# Fitting a minibinder to an HU protein

How do you cover an oily surface when charged side chains sit right beside it? This site, on an HU family DNA-binding protein from Bacteroidota, mixes leucines, valines and aromatic rings with lysines, arginines and glutamates. A binder has to shield the first group from water while leaving the second either solvated or paired.

The target sequence is: MTNKELVAELSDQLGWTQVRVSEVLAQTVEQLNSNLAINATITIPNFGTFQTRKRAERISVNPQTQQRFLVPPKISVNFKPASVLKEKFK

The starting design, a 66-residue minibinder with three helices, is: GKSKKEQAEERLEVLMTMLEIRFRRYAEENGGVSSMEEFFNALPEEEQELIVKMFAKALEELEENQ

Co-folded model of the target and the binder:
């Protein structure tokens, strides 16, 4: 899906102009400097819940070279949609 | 002229609608039988983290400006 297609579909579904949609998308990207809490639960009413987990740093082995390498810590995310959202897409 | 609360509400609404649009496209490409959980879990981990950070920021601003 292209950016243009996304903006057009957002505009149609929200009932907003494409300019307004584009501005809000740009603001969303510009606001992206939040520190995400470890093991947080983020609940969006009538939409769903995001659960974050910090995966610990670990040592793994490259199966092709047999070399040990460091896997840096990561945040994993699980999403559980609310019942209302699931019903919307039946 | 929009308040900080209204700006955060708009961002949250755009994010929710964006995921719904992307899920609909994903489901169509997979014969219409996919769940929204399957869609999200199929996204690259970097994109999952980005999405969650955007939602978390919008919610934080809503709570701070209530």
């Amino acid at each position: 899906m292209t950016n243009k297609e996304l903006v057009a579909e957002l505009s149609d579904q929200l009932g907003w102009t494409q300019v307004r949609v584009s501005e809000v998308l740009a603001q969303t990207v510009e606001q992206l400097n939040s520190n995400l809490a470890i093991n947080a639960t983020i609940t969006i009413p009538n939409f769903g819940t995001f659960q974050t987990r910090k995966r610990a740093e670990r040592i793994s082995v490259n199966p092709q070279t047999q070399q040990r390498f460091l896997v840096p810590p990561k945040i994993s995310v699980n999403f559980k949609p609310a019942s209302v959202l699931k019903e919307k897409f039946k | 002229g929009k308040s900080k609360k209204e700006q955060a509400e708009e961002r949250l609404e755009v994010l929710m609608t964006m995921l719904e649009i992307r899920f609909r496209r994903y489901a169509e490409e997979n014969g219409g039988v996919s769940s929204m959980e399957e869609f999200f879990n199929a996204l690259p981990e970097e994109e999952q983290e980005l999405i969650v950070k955007m939602f978390a920021k919008a919610l934080e601003e809503l709570e701070e400006n209530q």

Every structure and outcome here is computed, and none is measured. Each round mutates the working design, meaning the best one so far, and is judged against it. Mutations are always in the binder.

## Round 1: Glu20→Met/Phe23→Tyr

Here's my read on Glu20→Met/Phe23→Tyr: a predicted loss in affinity. In the binder's first helix, Glu20 lies against target Leu85 and Phe89 and forms a salt bridge with Lys88. Methionine reaches target Phe47 but gives up that charge pair, which may be a poor trade. Tyr23 meets target Phe89 just as phenylalanine does. Neither mutation is kept.

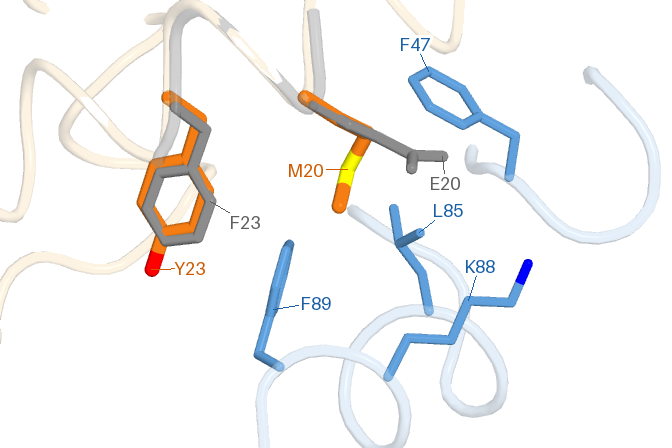
Glu20→Met/Phe23→Tyr, with old side chains in gray, new ones in orange, and target Phe47, Leu85, Lys88 and Phe89 in blue. Throughout, dashed lines are the polar contacts of just the one model drawn; the text goes by what most predictions agree on, which may be fewer bonds.

## Round 2: Phe23→Tyr/Glu45→Ala

With Phe23→Tyr/Glu45→Ala applied, predicted binding is roughly maintained. Tyr23 again rests on target Phe89, while Ala45, in the third helix, loses the salt bridges to target Arg55 and Lys74. Unless the effects cancel, those bridges add little, and Glu20→Met becomes the likelier culprit in round 1. The starting design stays.

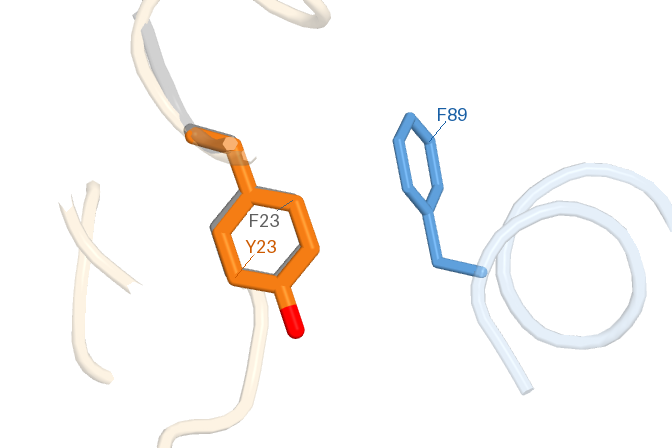
Phe23→Tyr beside target Phe89.

## Round 3: Glu13→Tyr/Ile21→Phe

According to the prediction, the Glu13→Tyr/Ile21→Phe variant binds far worse than the working design. Tyr13 adds contact with target Trp16, but Phe21 loses isoleucine's hold on target Leu10 and Gln13. The salt bridge from binder Arg25 to target Glu9 also disappears. The rings may be too bulky for the first helix to settle properly, and both are dropped.

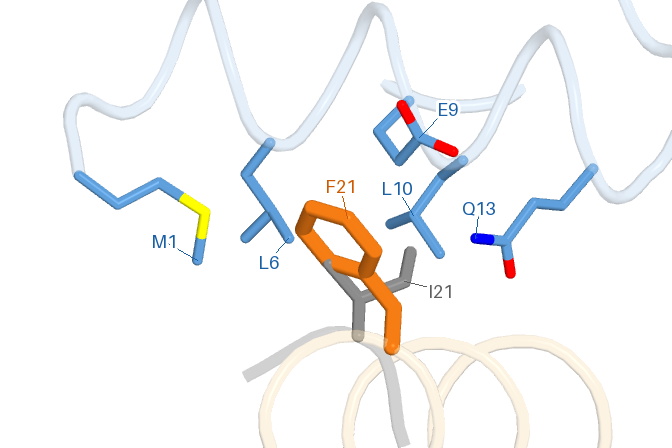
Ile21→Phe among target Met1, Leu6, Glu9, Leu10 and Gln13.

## Round 4: Leu19→Met/Lys57→Ala

My read on Leu19→Met/Lys57→Ala is an expected gain in affinity. Met19 keeps leucine's contact with target Phe47, while Ala57 only grazes target Gln31, where lysine rested. Flexible methionine may fit the aromatic ring more comfortably, but the contacts don't clearly explain the gain. Both mutations enter the working design.

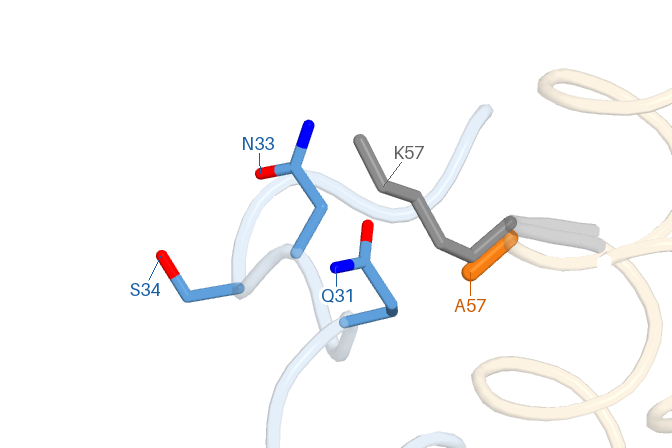
Lys57→Ala near target Gln31, Asn33 and Ser34.

## Round 5: Arg11→Asp/Phe40→Trp

With Arg11→Asp/Phe40→Trp in place, modelled binding is sharply reduced. Binder Arg11 stretches along target Val24, Gln27, Thr28 and Gln31, whereas the short aspartate offers only a hydrogen bond to Gln27. In the second helix, Trp40 keeps phenylalanine's partners and hydrogen-bonds to the backbone of target Val77, but binder Ile51 loses target Phe50. Lost coverage or crowding could be responsible, and the pair is discarded.

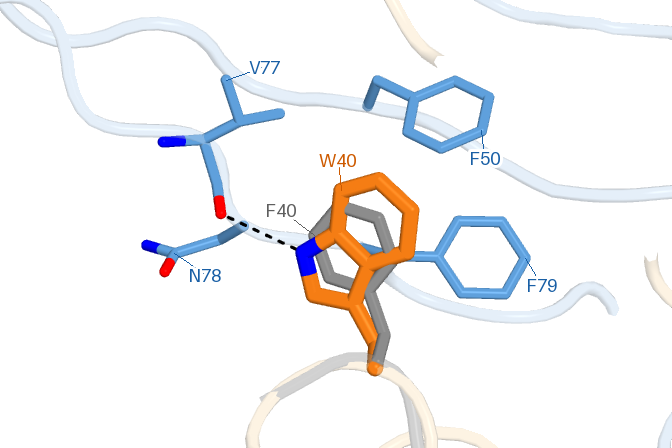
Phe40→Trp with target Phe50, Val77, Asn78 and Phe79.

## Round 6: Glu10→Gln/Phe55→Ala

The Glu10→Gln/Phe55→Ala variant is predicted to bind far worse than the working design. Gln10 stays against target Trp16 and Val24 but cannot form glutamate's salt bridge with Arg20. Binder Phe55 spans target Ile44, Phe47 and Phe50, while alanine reaches only Ile44, probably leaving a hollow in this hydrophobic cluster. Either loss could matter, and neither mutation is kept.

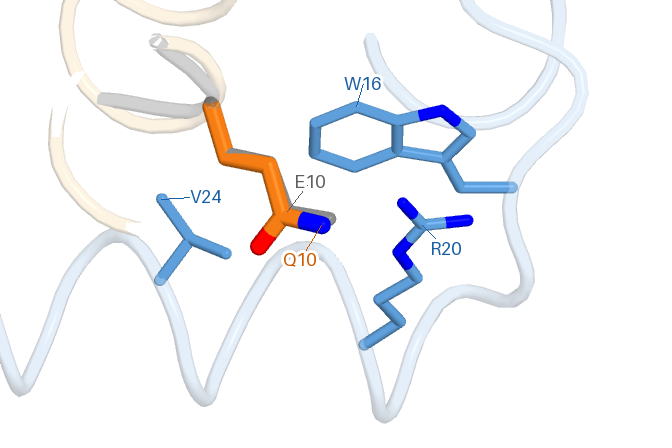
Glu10→Gln beside target Trp16, Arg20 and Val24.

## Round 7: Leu15→Met/Glu20→Leu

For Leu15→Met/Glu20→Leu, the verdict is a computed loss in affinity. Binder position 15 touches target Thr28 either way. Leu20 makes the same trade as methionine in round 1, gaining target Phe47 and losing Lys88. Extra hydrophobic contact again seems a poor substitute for the salt bridge. The working design stands.

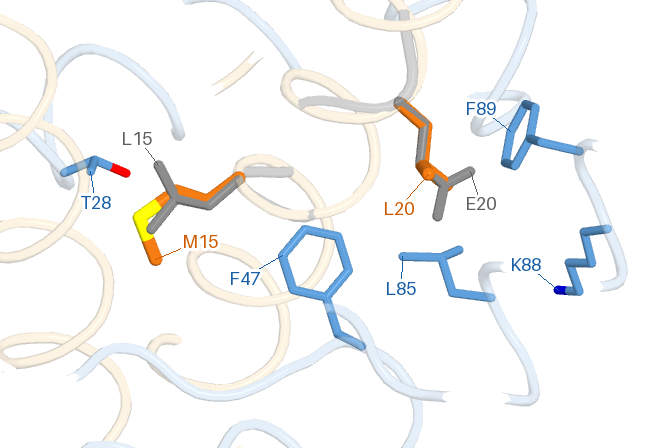
Leu15→Met/Glu20→Leu with target Thr28, Phe47, Leu85, Lys88 and Phe89.

## Round 8: Glu20→Ile/Gln48→Val

With Glu20→Ile/Gln48→Val applied, binding is expected to weaken. Ile20 retains only target Leu85, losing Phe89 and the Lys88 salt bridge. Val48 sits more firmly on target Val77 than glutamine does, but binder Ile51 slips off target Phe50. Suspicion again falls on removing Glu20, though it is not changed alone. Both mutations are dropped.

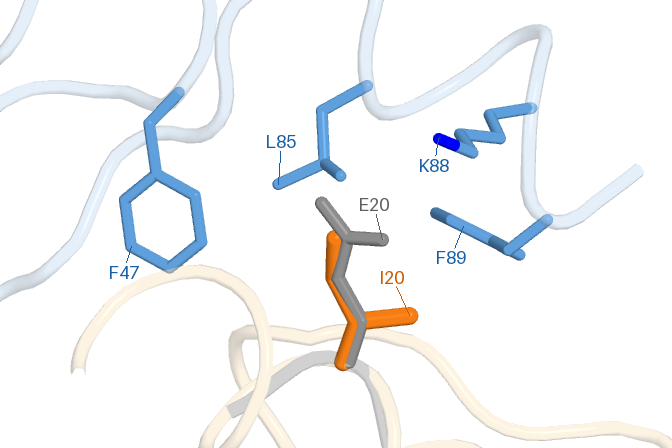
Glu20→Ile near target Phe47, Leu85, Lys88 and Phe89.

## Round 9: Glu10→Lys/Phe23→Val

According to the prediction, the Glu10→Lys/Phe23→Val variant binds worse than the working design. Lys10 loses target Val24 and puts a positive charge beside target Arg20, where glutamate made a salt bridge. Val23 still touches target Phe89, so repulsion is the more obvious explanation. The working design is unchanged.

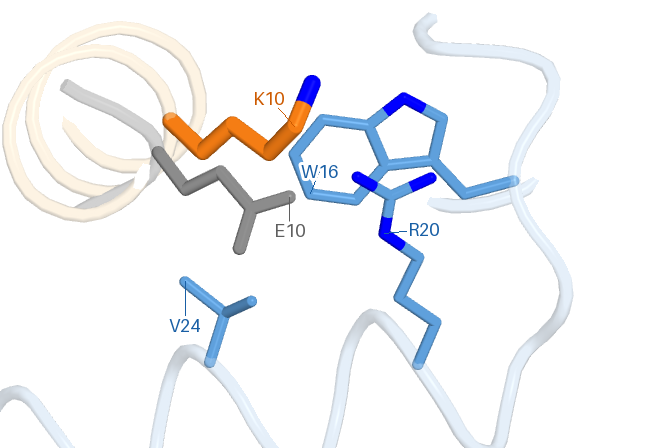
Glu10→Lys beside target Trp16, Arg20 and Val24.

## Round 10: Val14→Leu/Leu50→Asp

Here's my read on Val14→Leu/Leu50→Asp: a predicted gain in affinity. Binder Leu14 occupies the same pocket as valine, lined by target Leu10, Trp16, Val24 and Leu25, and may fill it better. Asp50 remains against target Leu32. Nearby, binder Lys53 gains contact with that leucine and binder Ala56 with target Ile42, suggesting a better-seated third helix. Both mutations carry forward.

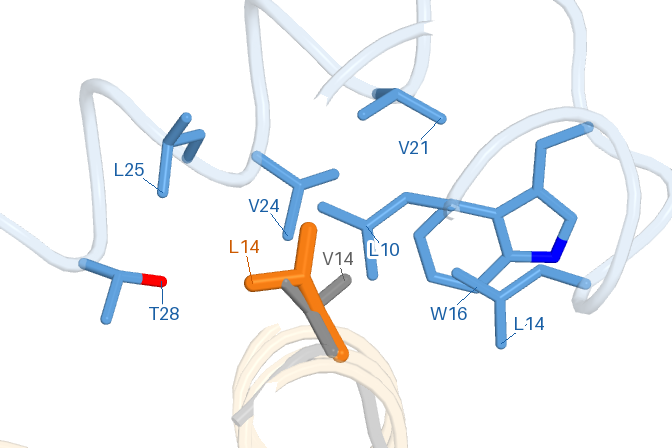
Val14→Leu among target residues including Leu10, Trp16, Val24 and Leu25.

## Round 11: Met16→Glu/Val52→Ala

With Met16→Glu/Val52→Ala applied, modelled binding is enhanced. Glu16 keeps methionine's contact with target Phe47 but lets go of Ile44. Ala52 reaches target Leu36, Phe50 and Val77, just as valine does. Alanine generally suits a helix better than valine, which might help, but the contacts alone don't account for the improvement. Both join the working design.

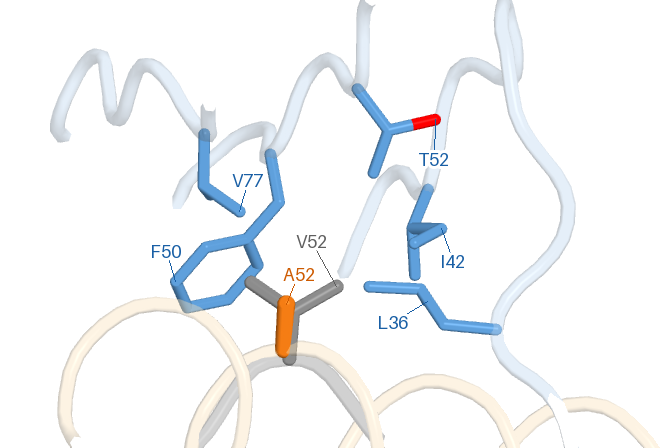
Val52→Ala with target Leu36, Ile42, Phe50, Thr52 and Val77.

## Round 12: Met36→Leu/Gln48→Glu

The prediction has Met36→Leu/Gln48→Glu binding far worse than the working design. From the second helix, Met36 touches target Phe79, Pro81 and Leu85, and the shorter, branched leucine misses Phe79. Binder position 48 only brushes target Val77 in either form, while the bridge from binder Glu45 to target Arg55 disappears. Methionine's reach may matter, though the added charge could also hurt. Neither change stays.

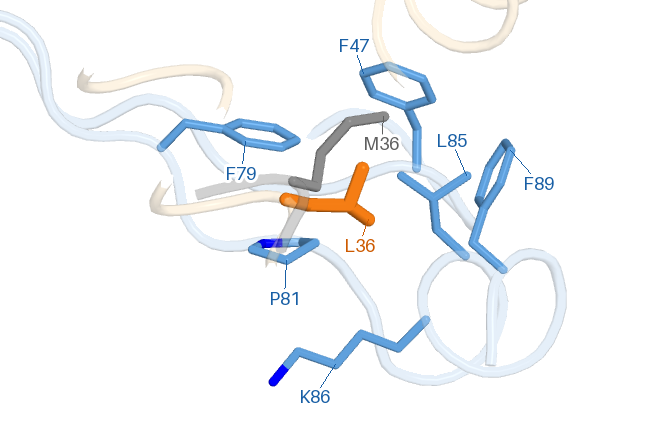
Met36→Leu among target residues including Phe79, Pro81 and Leu85.

## Round 13: Phe55→Ile/Leu59→Asn

My read on Phe55→Ile/Leu59→Asn is a large predicted loss in affinity. Ile55 holds on to target Ile44 and Phe50 but loses Phe47, as alanine does in round 6. Asn59 replaces leucine with a polar amide against target Ile44. Both changes plausibly weaken the same hydrophobic patch, and both are discarded.

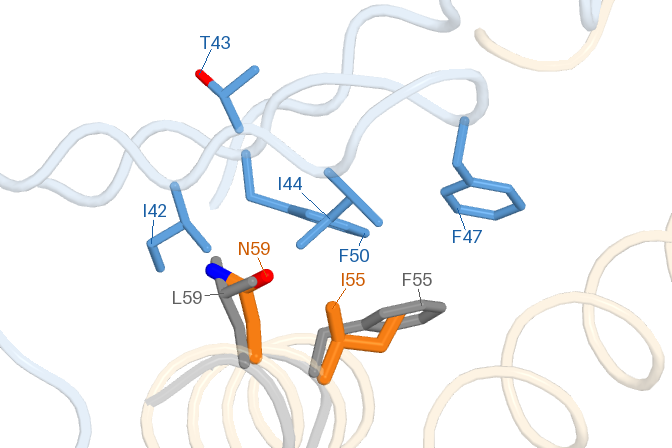
Phe55→Ile/Leu59→Asn with target Ile42, Thr43, Ile44, Phe47 and Phe50.

## Round 14: Leu14→Val/Ile21→Asn

With Leu14→Val/Ile21→Asn in place, computed binding is about the same. Val14 loses target Leu10, which binder Met18 picks up. Asn21 exchanges isoleucine's broad contact with target Met1, Glu9, Leu10 and Gln13 for a hydrogen bond to Gln13. These new interactions may offset the losses. The working design keeps Leu14 and Ile21.

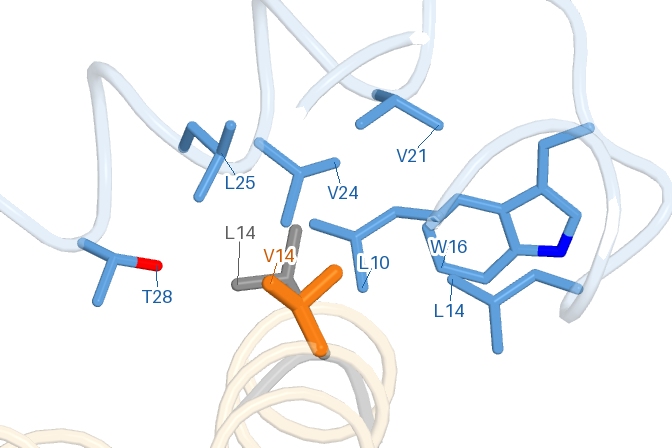
Leu14→Val among target residues including Leu10, Trp16, Val24 and Leu25.

## Round 15: Glu16→Asp/Arg24→Ala

According to the prediction, the Glu16→Asp/Arg24→Ala variant binds far worse than the working design. Asp16 still touches target Phe47, and Ala24 gives up only glancing contacts with target Gln13 and Phe89, which hardly explains such a drop. However, binder Glu20 no longer nestles against target Leu85 and Lys88, and binder Met36 loses target Pro81. Aspartate is a poor helix former and may unsettle this region. The pair is dropped.

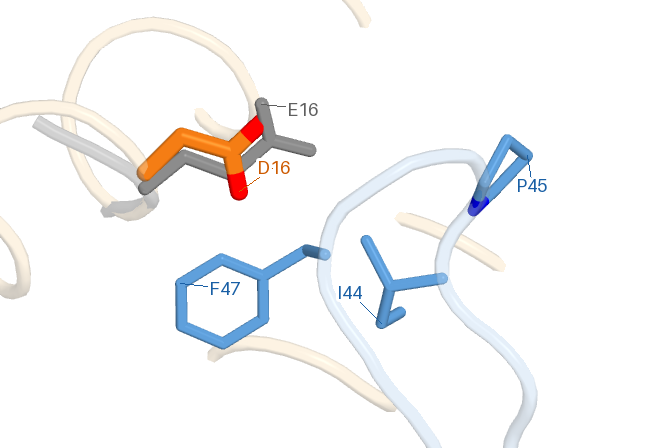
Glu16→Asp near target Ile44, Pro45 and Phe47.

## Round 16: Glu45→Asn/Lys53→Glu

For Glu45→Asn/Lys53→Glu, I read no real difference in predicted affinity. Asn45 loses the salt bridges to target Arg55 and Lys74, echoing round 2. Glu53 stays against target Leu32 and Leu36, while its hydrogen bonding moves from the backbone of Leu32 to that of Asn33, Ser34 and Asn35. Both positions appear tolerant, and the working design stays.

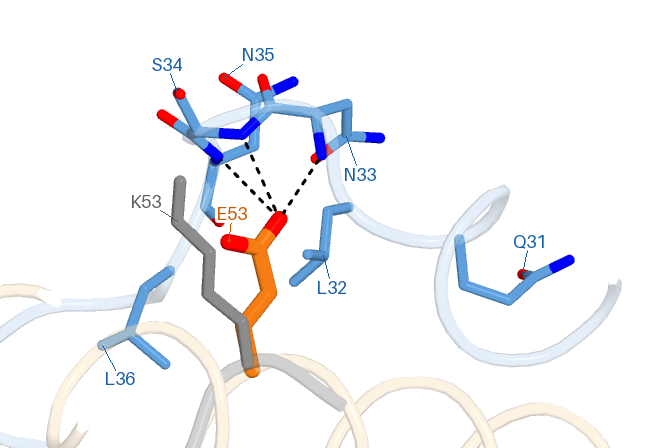
Lys53→Glu alongside target Gln31 through Leu36.

## The final design

The best design overall emerges from round 11 and carries Val14→Leu/Met16→Glu/Leu19→Met/Leu50→Asp/Val52→Ala/Lys57→Ala. It is predicted to bind far better than the start, and its interface is modelled with confidence.

Its sequence is: GKSKKEQAEERLELLETMMEIRFRRYAEENGGVSSMEEFFNALPEEEQEDIAKMFAAALEELEENQ

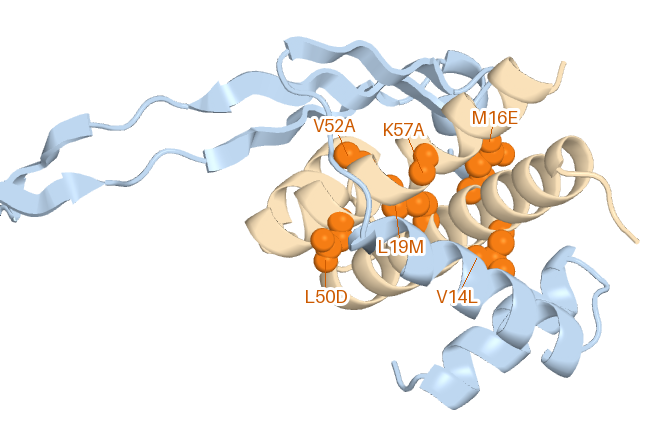
The final complex, with the target in pale blue, the binder in pale orange and side chains that differ from the start as orange spheres.

## What this target wants

Because the mutations come in pairs, preferences at single positions are inferences. The predictions favor a hydrophobic center, with binder Phe55 spanning target Ile44, Phe47 and Phe50. Around it, the binder's Met19 meets target Phe47, its Phe40 and Met36 cover target Phe79, and its Leu59 covers target Ile44. An aliphatic residue at binder position 14 suits the pocket by target Trp16, and alanine is enough at position 52.

They also favor glutamates at binder positions 10 and 20, which lie against hydrophobic neighbors while pairing with target Arg20 and Lys88. The salt bridges from binder Glu45 seem dispensable.

On the binder, the predictions argue against shrinking Phe55, shortening Met36, Glu16 or Arg11, removing the negative charge at 10 or 20, and adding larger rings at 13, 21 or 40.